# Mutating an antibody Fv against a Flavobacteriaceae monooxygenase

The target is antibiotic biosynthesis monooxygenase from Flavobacteriaceae: MNNNQQVMEWAPFTIKEDVSETELLEVSKALQTDFLQNLKGFVRRELLIEADRKYIDVVYWKNMDAARRAMDEAKKSPACFAYFSLMEEADNQQPNQGVFHYQIASSY

The starting Fv, with heavy (HC) and light (LC) chains each numbered sequentially: VH: QVQLQQSGPRLVRPSQTLSLTCAISGDSTNSKFVVWSWIRQSPSRGLEWLGRTLYYLYWRNYYAVSVKSRITVNPDTSRNQFTLQLNSVTPEDTALYYCARLEYDPNGAIELEYWGQGTLVTVSS VL: QSALTQPASVSGSPGQSITISCTGTSSDFGRFNLISWYQQHPDKAPKVLLYDVSERASGVSSRFSGSKSGNTASLTISGLQAEDQADYHCSSLSFNSDDVFGGGTKLTVL

Computed backbone of the complex, before any changes:
Amino acid sequence: MNNNQQVMEWAPFTIKEDVSETELLEVSKALQTDFLQNLKGFVRRELLIEADRKYIDVVYWKNMDAARRAMDEAKKSPACFAYFSLMEEADNQQPNQGVFHYQIASSY
Amino acid sequence: QVQLQQSGPRLVRPSQTLSLTCAISGDSTNSKFVVWSWIRQSPSRGLEWLGRTLYYLYWRNYYAVSVKSRITVNPDTSRNQFTLQLNSVTPEDTALYYCARLEYDPNGAIELEYWGQGTLVTVSS
Amino acid sequence: QSALTQPASVSGSPGQSITISCTGTSSDFGRFNLISWYQQHPDKAPKVLLYDVSERASGVSSRFSGSKSGNTASLTISGLQAEDQADYHCSSLSFNSDDVFGGGTKLTVL
């Protein structure tokens, strides 16, 4: 794997019925401040609206090692606990459990 | 040292509300990186998680699907305690009830887990 | 919802090694699930032995070790001692679904 290639993380999710977008955005901002911003290799992030209660978290990492380290740190982070707890459980039949990583071949 | 002291009734009649209290010493209920849980144990079901509460930005409650229509977990920062309320109990709710504390270290390691002493609650007429 | 699957009982002699399995679904063993092991002696609360598959809690003997392969976690107790006779439970902590426990395993030291 080319460890110098930027990586895009694509994480679609659905929020629970009793969660508002306002609550999601509040917790998402805290996740940025308390977790993502401080991780080595974090580049940038967008939270996209796909449909009602459906969003896509898009995170850019410097390389695949940074993305893998972030996943290892996430399971031990209260900010991640709070953020993920707003989501309905991912579909168990998907091989990557709803999180995908792509190497970026070119940016224009 | 953190200690969890449980209190509450030992006998509850069917259809009533079971209320248990977990008092905390040596820590605060709204400590960062702490998860507070209720678990029960019976011979027929073994250990069964009921719910948890977490303080991050504000209090967040998460309840087991099997009891979510009947359960409330209430933190009380001023009394340094948290409570379990389980409505409309039946004899199937007879169990040994535990409260528990799981602490996440700021560096991501799980360092400490504490359990209360247990409260045996019988639901019977 | 569904409990993790453990053998109902295992036994061993002093000095031997034994292994207790804990099997769940892919969602029980997801990327963000914390897998833990508990020891419970009669009339006592469970005591955590291992968390995050293999990390020993403070004060836990190095005779206790853990591993995971696919959707199965394993607790291994080496150099079995009489005081190891207890019930052993596995668990999976989840951020966005129920926490679950295994059915428990009674270890008998013969």
């Amino acid at each position: 794997m080319n460890n110098n290639q930027q990586v895009m993380e694509w994480a679609p999710f659905t929020i629970k019925e009793d969660v508002s977008e306002t609550e999601l955005l509040e917790v998402s901002k805290a996740l940025q401040t308390d977790f993502l911003q401080n991780l080595k290799g974090f580049v940038r992030r967008e939270l996209l609206i796909e449909a009602d209660r459906k969003y896509i978290d898009v995170v850019y990492w410097k390389n695949m090692d940074a993305a893998r380290r972030a996943m290892d740190e996430a399971k031990k982070s209260p900010a991640c606990f709070a953020y993920f707890s707003l989501m309905e459980e991912a579909d168990n039949q998907q091989p990557n459990q709803g999180v995908f990583h792509y190497q970026i071949a070119s940016s224009y | 040292q953190v200690q969890l002291q449980q209190s509450g009734p030992r006998l509850v009649r069917p259809s009533q509300t079971l209320s248990l209290t977990c008092a905390i010493s040596g820590d605060s209920t709204n400590s960062k990186f702490v998860v507070w849980s209720w678990i029960r144990q019976s011979p027929s079901r073994g250990l069964e998680w009921l719910g948890r509460t977490l303080y991050y930005l504000y209090w967040r409650n998460y309840y087991a699907v099997s009891v979510k229509s009947r359960i409330t977990v209430n933190p009380d920062t001023s009394r340094n305690q948290f409570t379990l309320q389980l409505n409309s109990v039946t004899p199937e709710d007879t169990a040994l009830y535990y409260c528990a504390r799981l602490e996440y270290d700021p560096n991501g390691a799980i360092e400490l887990e504490y359990w209360g002493q247990g409260t045996l609650v019988t639901v019977s007429s | 919802q569904s409990a993790l699957t453990q053998p109902a009982s295992v036994s061993g002699s002093p000095g031997q090694s034994i292994t207790i399995s804990c099997t769940g679904t892919s969602s029980d063993f997801g990327r963000f699930n914390l897998i833990s092991w508990y020891q419970q002696h009669p009339d006592k609360a469970p005591k955590v032995l291992l968390y995050d598959v293999s990390e020993r809690a403070s004060g836990v003997s190095s005779r206790f070790s853990g591993s995971k392969s696919g959707n199965t976690a394993s607790l291994t107790i080496s150099g079995l001692q009489a005081e190891d006779q207890a019930d052993y439970h596995c668990s999976s902590l989840s951020f966005n679904s129920d926490d679950v426990f295994g059915g428990g395993t009674k270890l008998t030291v013969l």

All structures and binding effects here are computed predictions that only experiments could confirm.

## 1. HC L57Y + LC F95T

This pair is predicted to be severely damaging. In the starting design, our baseline, HC L57 rests on target V27 and A30, while LC F95 packs against target K75, C80, F81 and F84. Tyrosine may crowd the first patch, and threonine probably cannot cover the second. The variant has no reliable pose to check either idea against.

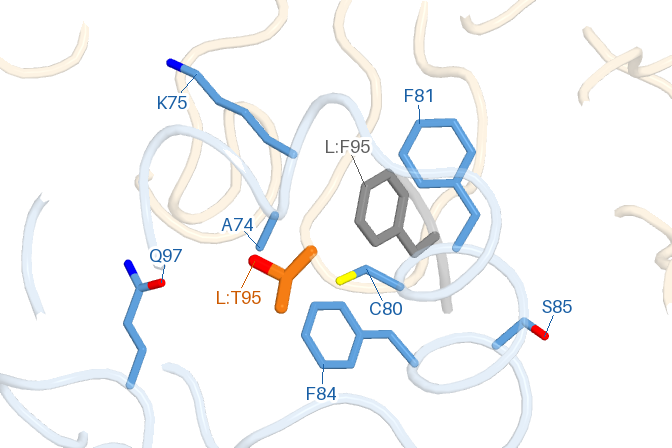
LC F95T overlaid on the baseline pose, with the old side chain gray, the new one orange and target residues, including C80, F81 and F84, blue. In every panel, a dashed line is a polar contact in that particular model; a bond that most other predictions lack is treated as absent in the text.

## 2. HC Y56K + LC R31E

These mutations are expected to reduce affinity. HC Y56 lies against target A30, D34, A79 and A82 and hydrogen-bonds to D34, while LC R31 packs against target M71. Lysine could pair with the aspartate, but probably covers the alanines less well than a flat ring. Neither new side chain is placed with confidence.

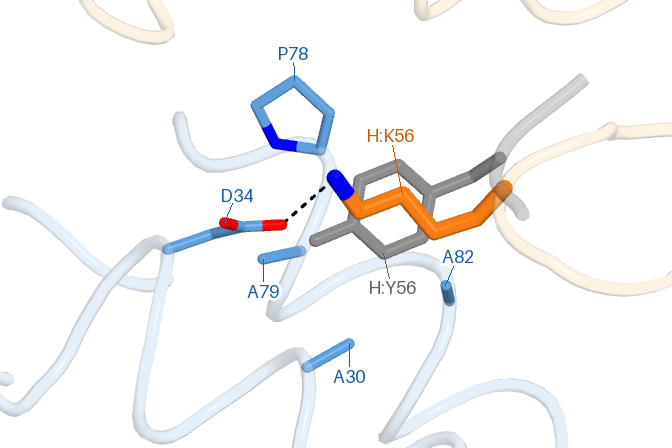
HC Y56K beside target A30, D34, A79 and A82.

## 3. LC F32H + LC D52P

The combination is predicted to be harmful. LC F32 contacts target A74 and F84, and LC D52 forms a salt bridge with target K75. Histidine brings polarity to a nonpolar contact, while proline removes the charge and constrains the backbone. Either could be responsible, and the bound arrangement is uncertain.

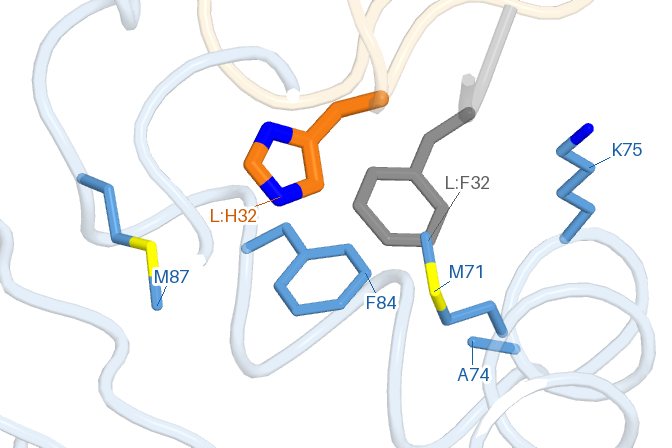
LC F32H near target A74, K75 and F84.

## 4. LC R31F + LC D98P

This variant is predicted to be neutral, so the baseline stays. LC F31 keeps arginine's contact with target M71 and adds target K75, but LC F32 loses target A74. LC position 98 has no lasting target contact before or after. The gain and loss may cancel, or the proline may mask an effect of the ring.

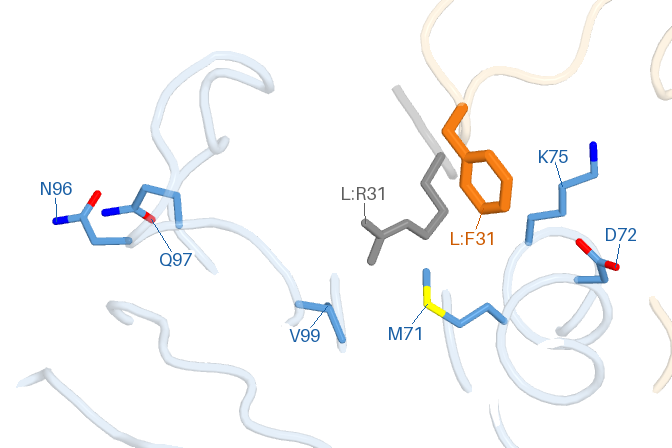
LC R31F with target M71, D72 and K75.

## 5. HC R60V + HC G108N

Together these are predicted to be deleterious. HC R60 makes a salt bridge to target E23 and leans on target A82, whereas HC G108 only grazes target K76. Short, uncharged valine cannot keep the bridge. That is a plausible cause, though no dependable pose emerges and replacing glycine could also strain CDR-H3.

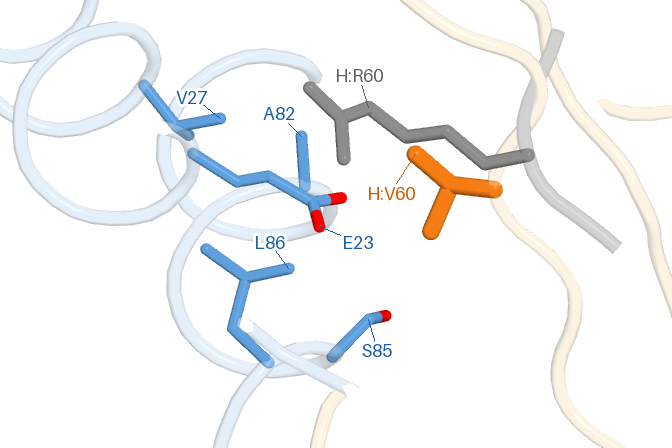
HC R60V near target E23, A82 and L86.

## 6. HC Y56M + LC D52W

Affinity is expected to fall. Methionine lacks the hydroxyl that lets HC Y56 hydrogen-bond to target D34, and tryptophan cannot replace the salt bridge from LC D52 to target K75. The new contacts are unresolved, but hydrophobic bulk seems a poor exchange for these polar pairings.

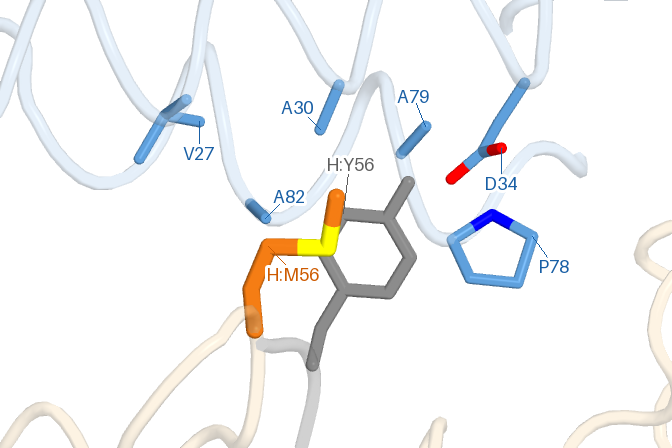
HC Y56M among target A30, D34, A79 and A82.

## 7. HC L57N + LC L34D

This variant is predicted to be very harmful, and its placement is unclear. Asparagine is about leucine's size, but its amide is a poor match for target V27 and A30. LC L34 only brushes target K75, and any attraction between the new aspartate and that lysine apparently fails to compensate. Either lost leucine could account for the drop.

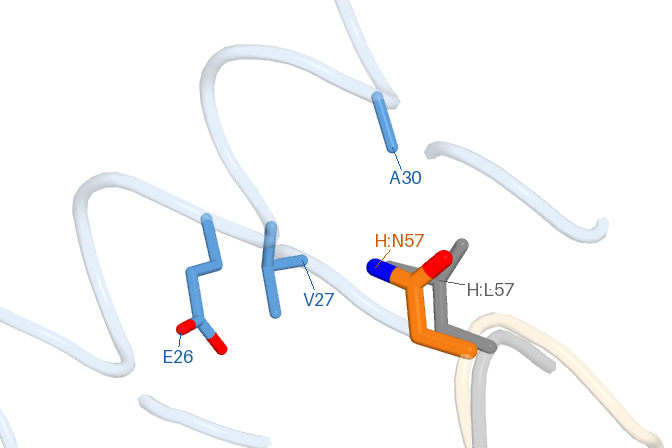
HC L57N beside target E26, V27 and A30.

## 8. LC F32D

On its own, this mutation is predicted to be strongly deleterious. The ring that meets target A74 and F84 becomes a small carboxylate. With no trustworthy pose, the reason is an inference: aspartate gives up nonpolar packing, and stripping water from its charge is costly beside a hydrophobic surface.

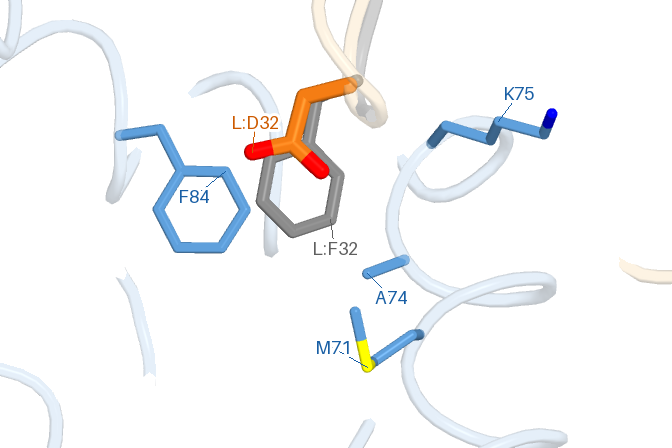
LC F32D with target M71, A74, K75 and F84.

## 9. HC A109E + LC F95A

The pair is expected to reduce affinity sharply. HC A109 sits at the fringe, near target K76, while LC F95 spans target K75, C80, F81 and F84, far more than an alanine is likely to reach. The geometry is uncertain, but the parallel with variant 1 suggests that this ring matters, although neither variant isolates it.

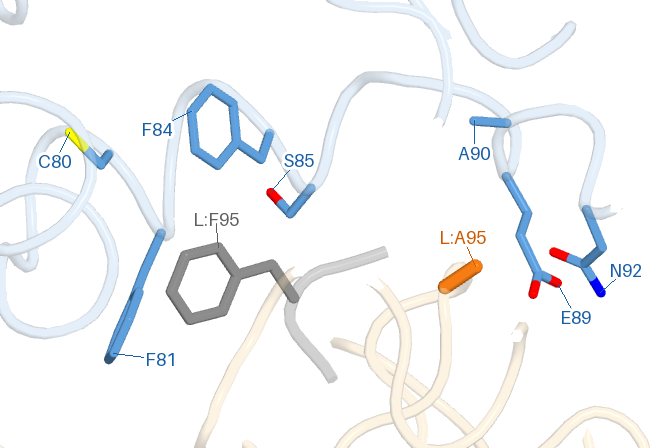
LC F95A overlaid on the baseline pose, near target C80, F81 and F84.

## 10. LC S26Y + LC F32E

These changes are predicted to be damaging. LC S26 scarcely reaches target Q97, and glutamate again puts a charge where LC F32 meets target A74 and F84. The penalty is smaller than with aspartate, perhaps owing to the longer side chain or the added tyrosine, but the model is too unsettled to say.

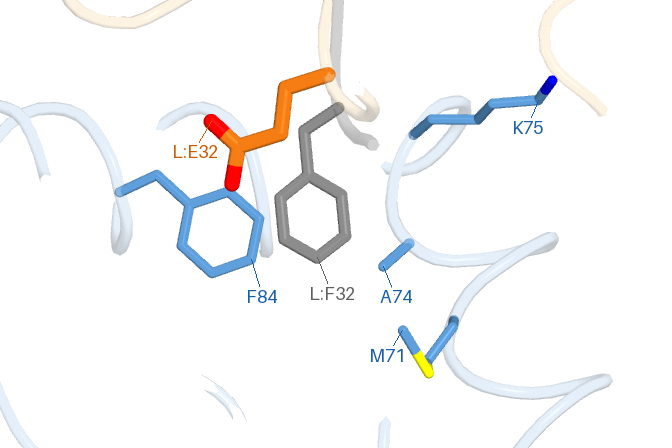
LC F32E beside target M71, A74, K75 and F84.

## 11. HC E113A + LC R31Y

This pair is predicted to be highly advantageous and becomes the baseline. LC Y31 retains target M71, adds packing against target K75 and hydrogen-bonds to target D72. Target K16 gains a contact with HC Y62 and a hydrogen bond from the backbone of LC N96. Meanwhile HC R60 loses target A82, HC Y104 loses target K76, and LC F32 loses target A74.

It is tempting to credit the hydroxyl, which phenylalanine lacks in variant 4, but the partner mutations differ. HC position 113 has no stable target contact as either residue, yet removing its charge could act indirectly through CDR-H3.

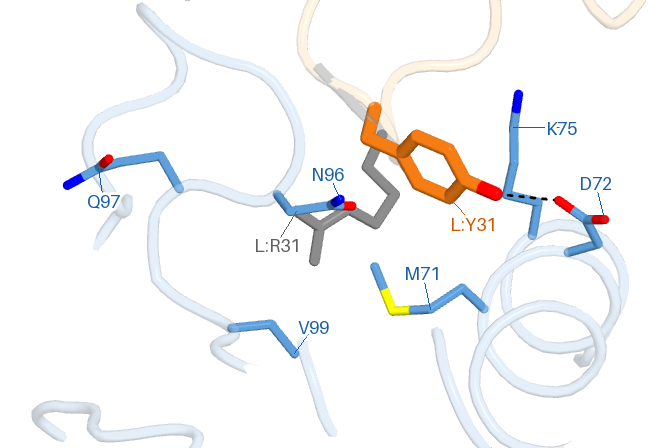
LC R31Y among target M71, D72, K75 and V99.

## 12. LC N96S

This single mutation is expected to enhance affinity and is carried forward. The backbone hydrogen bond to target K16 persists, and LC F32 regains target A74. The unchanged contact at LC position 96 does not explain the gain, though a smaller side chain may let the nearby loops settle more closely.

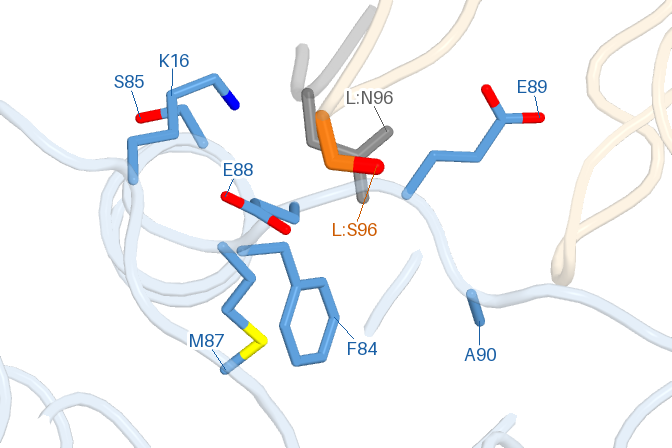
LC N96S near target K16, F84 and E89.

## 13. HC V34L + LC Y31F

The variant is predicted to be beneficial, and both mutations join the baseline. Going in, LC Y31 packs against target M71 and V99 and no longer bonds to target D72. Phenylalanine keeps that packing, so the hydroxyl appears dispensable here. HC position 34 makes no consistent target contact either way, while LC F95 recovers target K75 and C80. Subtle repacking may explain the gain, and either mutation could cause it.

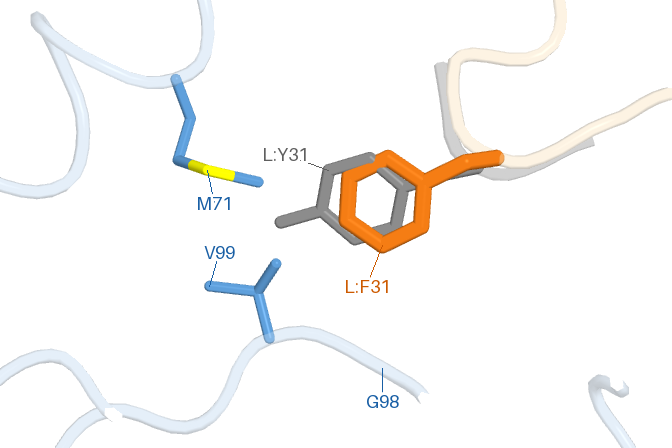
LC Y31F beside target M71, G98 and V99.

## 14. HC R60V + LC S96L

This combination is predicted to be severely harmful and is dropped. In the baseline, HC R60 forms salt bridges with target D18 and E23 and rests on target L86, whereas valine holds no lasting contact. LC S96 hydrogen-bonds to target K16 and the backbone of target F84 and touches target E89, while leucine only packs against F84.

LC F31 picks up target K75, but HC R52, Y58 and Y62 lose interactions with target F81, E23 and S85, respectively. Both mutations appear to dismantle a polar network that nonpolar side chains cannot rebuild.

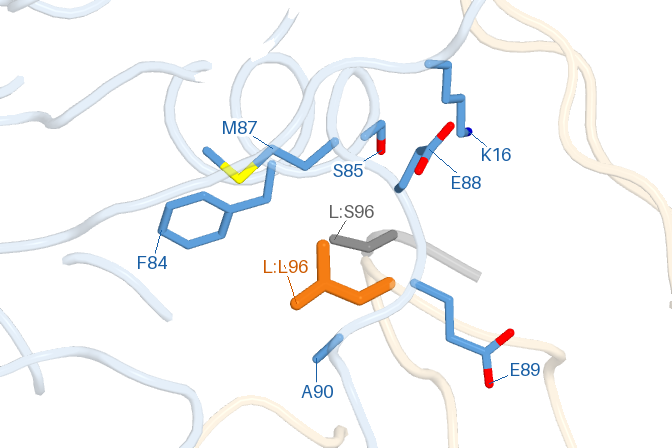
LC S96L with target K16, F84, S85 and E89.

## What this target wants from a binder

The best design is variant 13, predicted to bind far better than the start. It carries HC V34L + HC E113A + LC R31F + LC N96S.

Its sequence is: VH: QVQLQQSGPRLVRPSQTLSLTCAISGDSTNSKFLVWSWIRQSPSRGLEWLGRTLYYLYWRNYYAVSVKSRITVNPDTSRNQFTLQLNSVTPEDTALYYCARLEYDPNGAIELAYWGQGTLVTVSS VL: QSALTQPASVSGSPGQSITISCTGTSSDFGFFNLISWYQQHPDKAPKVLLYDVSERASGVSSRFSGSKSGNTASLTISGLQAEDQADYHCSSLSFSSDDVFGGGTKLTVL

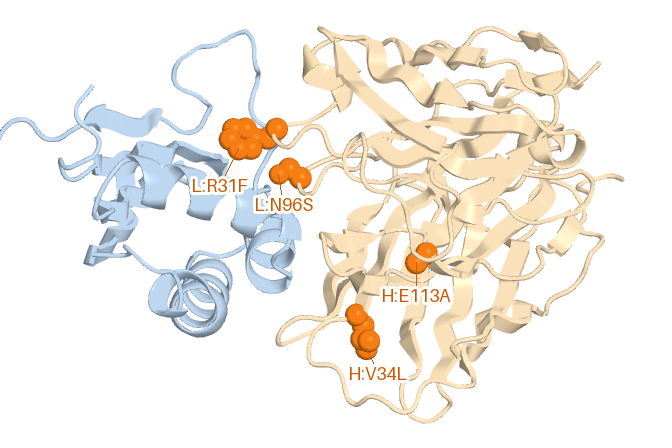
The final complex, with the target pale blue, the binder pale orange and side chains that differ from the start as orange spheres.

The predictions favor hydrophobic cover for the target's helices. In the confidently modelled final interface, LC F32 and F95 share target K75 and F84, with F95 also reaching target C80 and F81. HC Y56 and L57 cover target V27 and A30. A ring at LC position 31 fits beside target M71 and V99, although its benefit is never isolated.

Around that core, they favor matched polar partners: arginine at HC 60 for target D18 and E23, aspartate at LC 52 for target K75, the HC Y56 hydroxyl for target D34, and a small serine at LC 96 near target K16 and E89.

They disfavor charge at LC 32 most directly. Paired mutations also argue against shrinking LC F95, making HC L57 polar or bulkier, and trading salt bridges or hydrogen bonds for nonpolar side chains.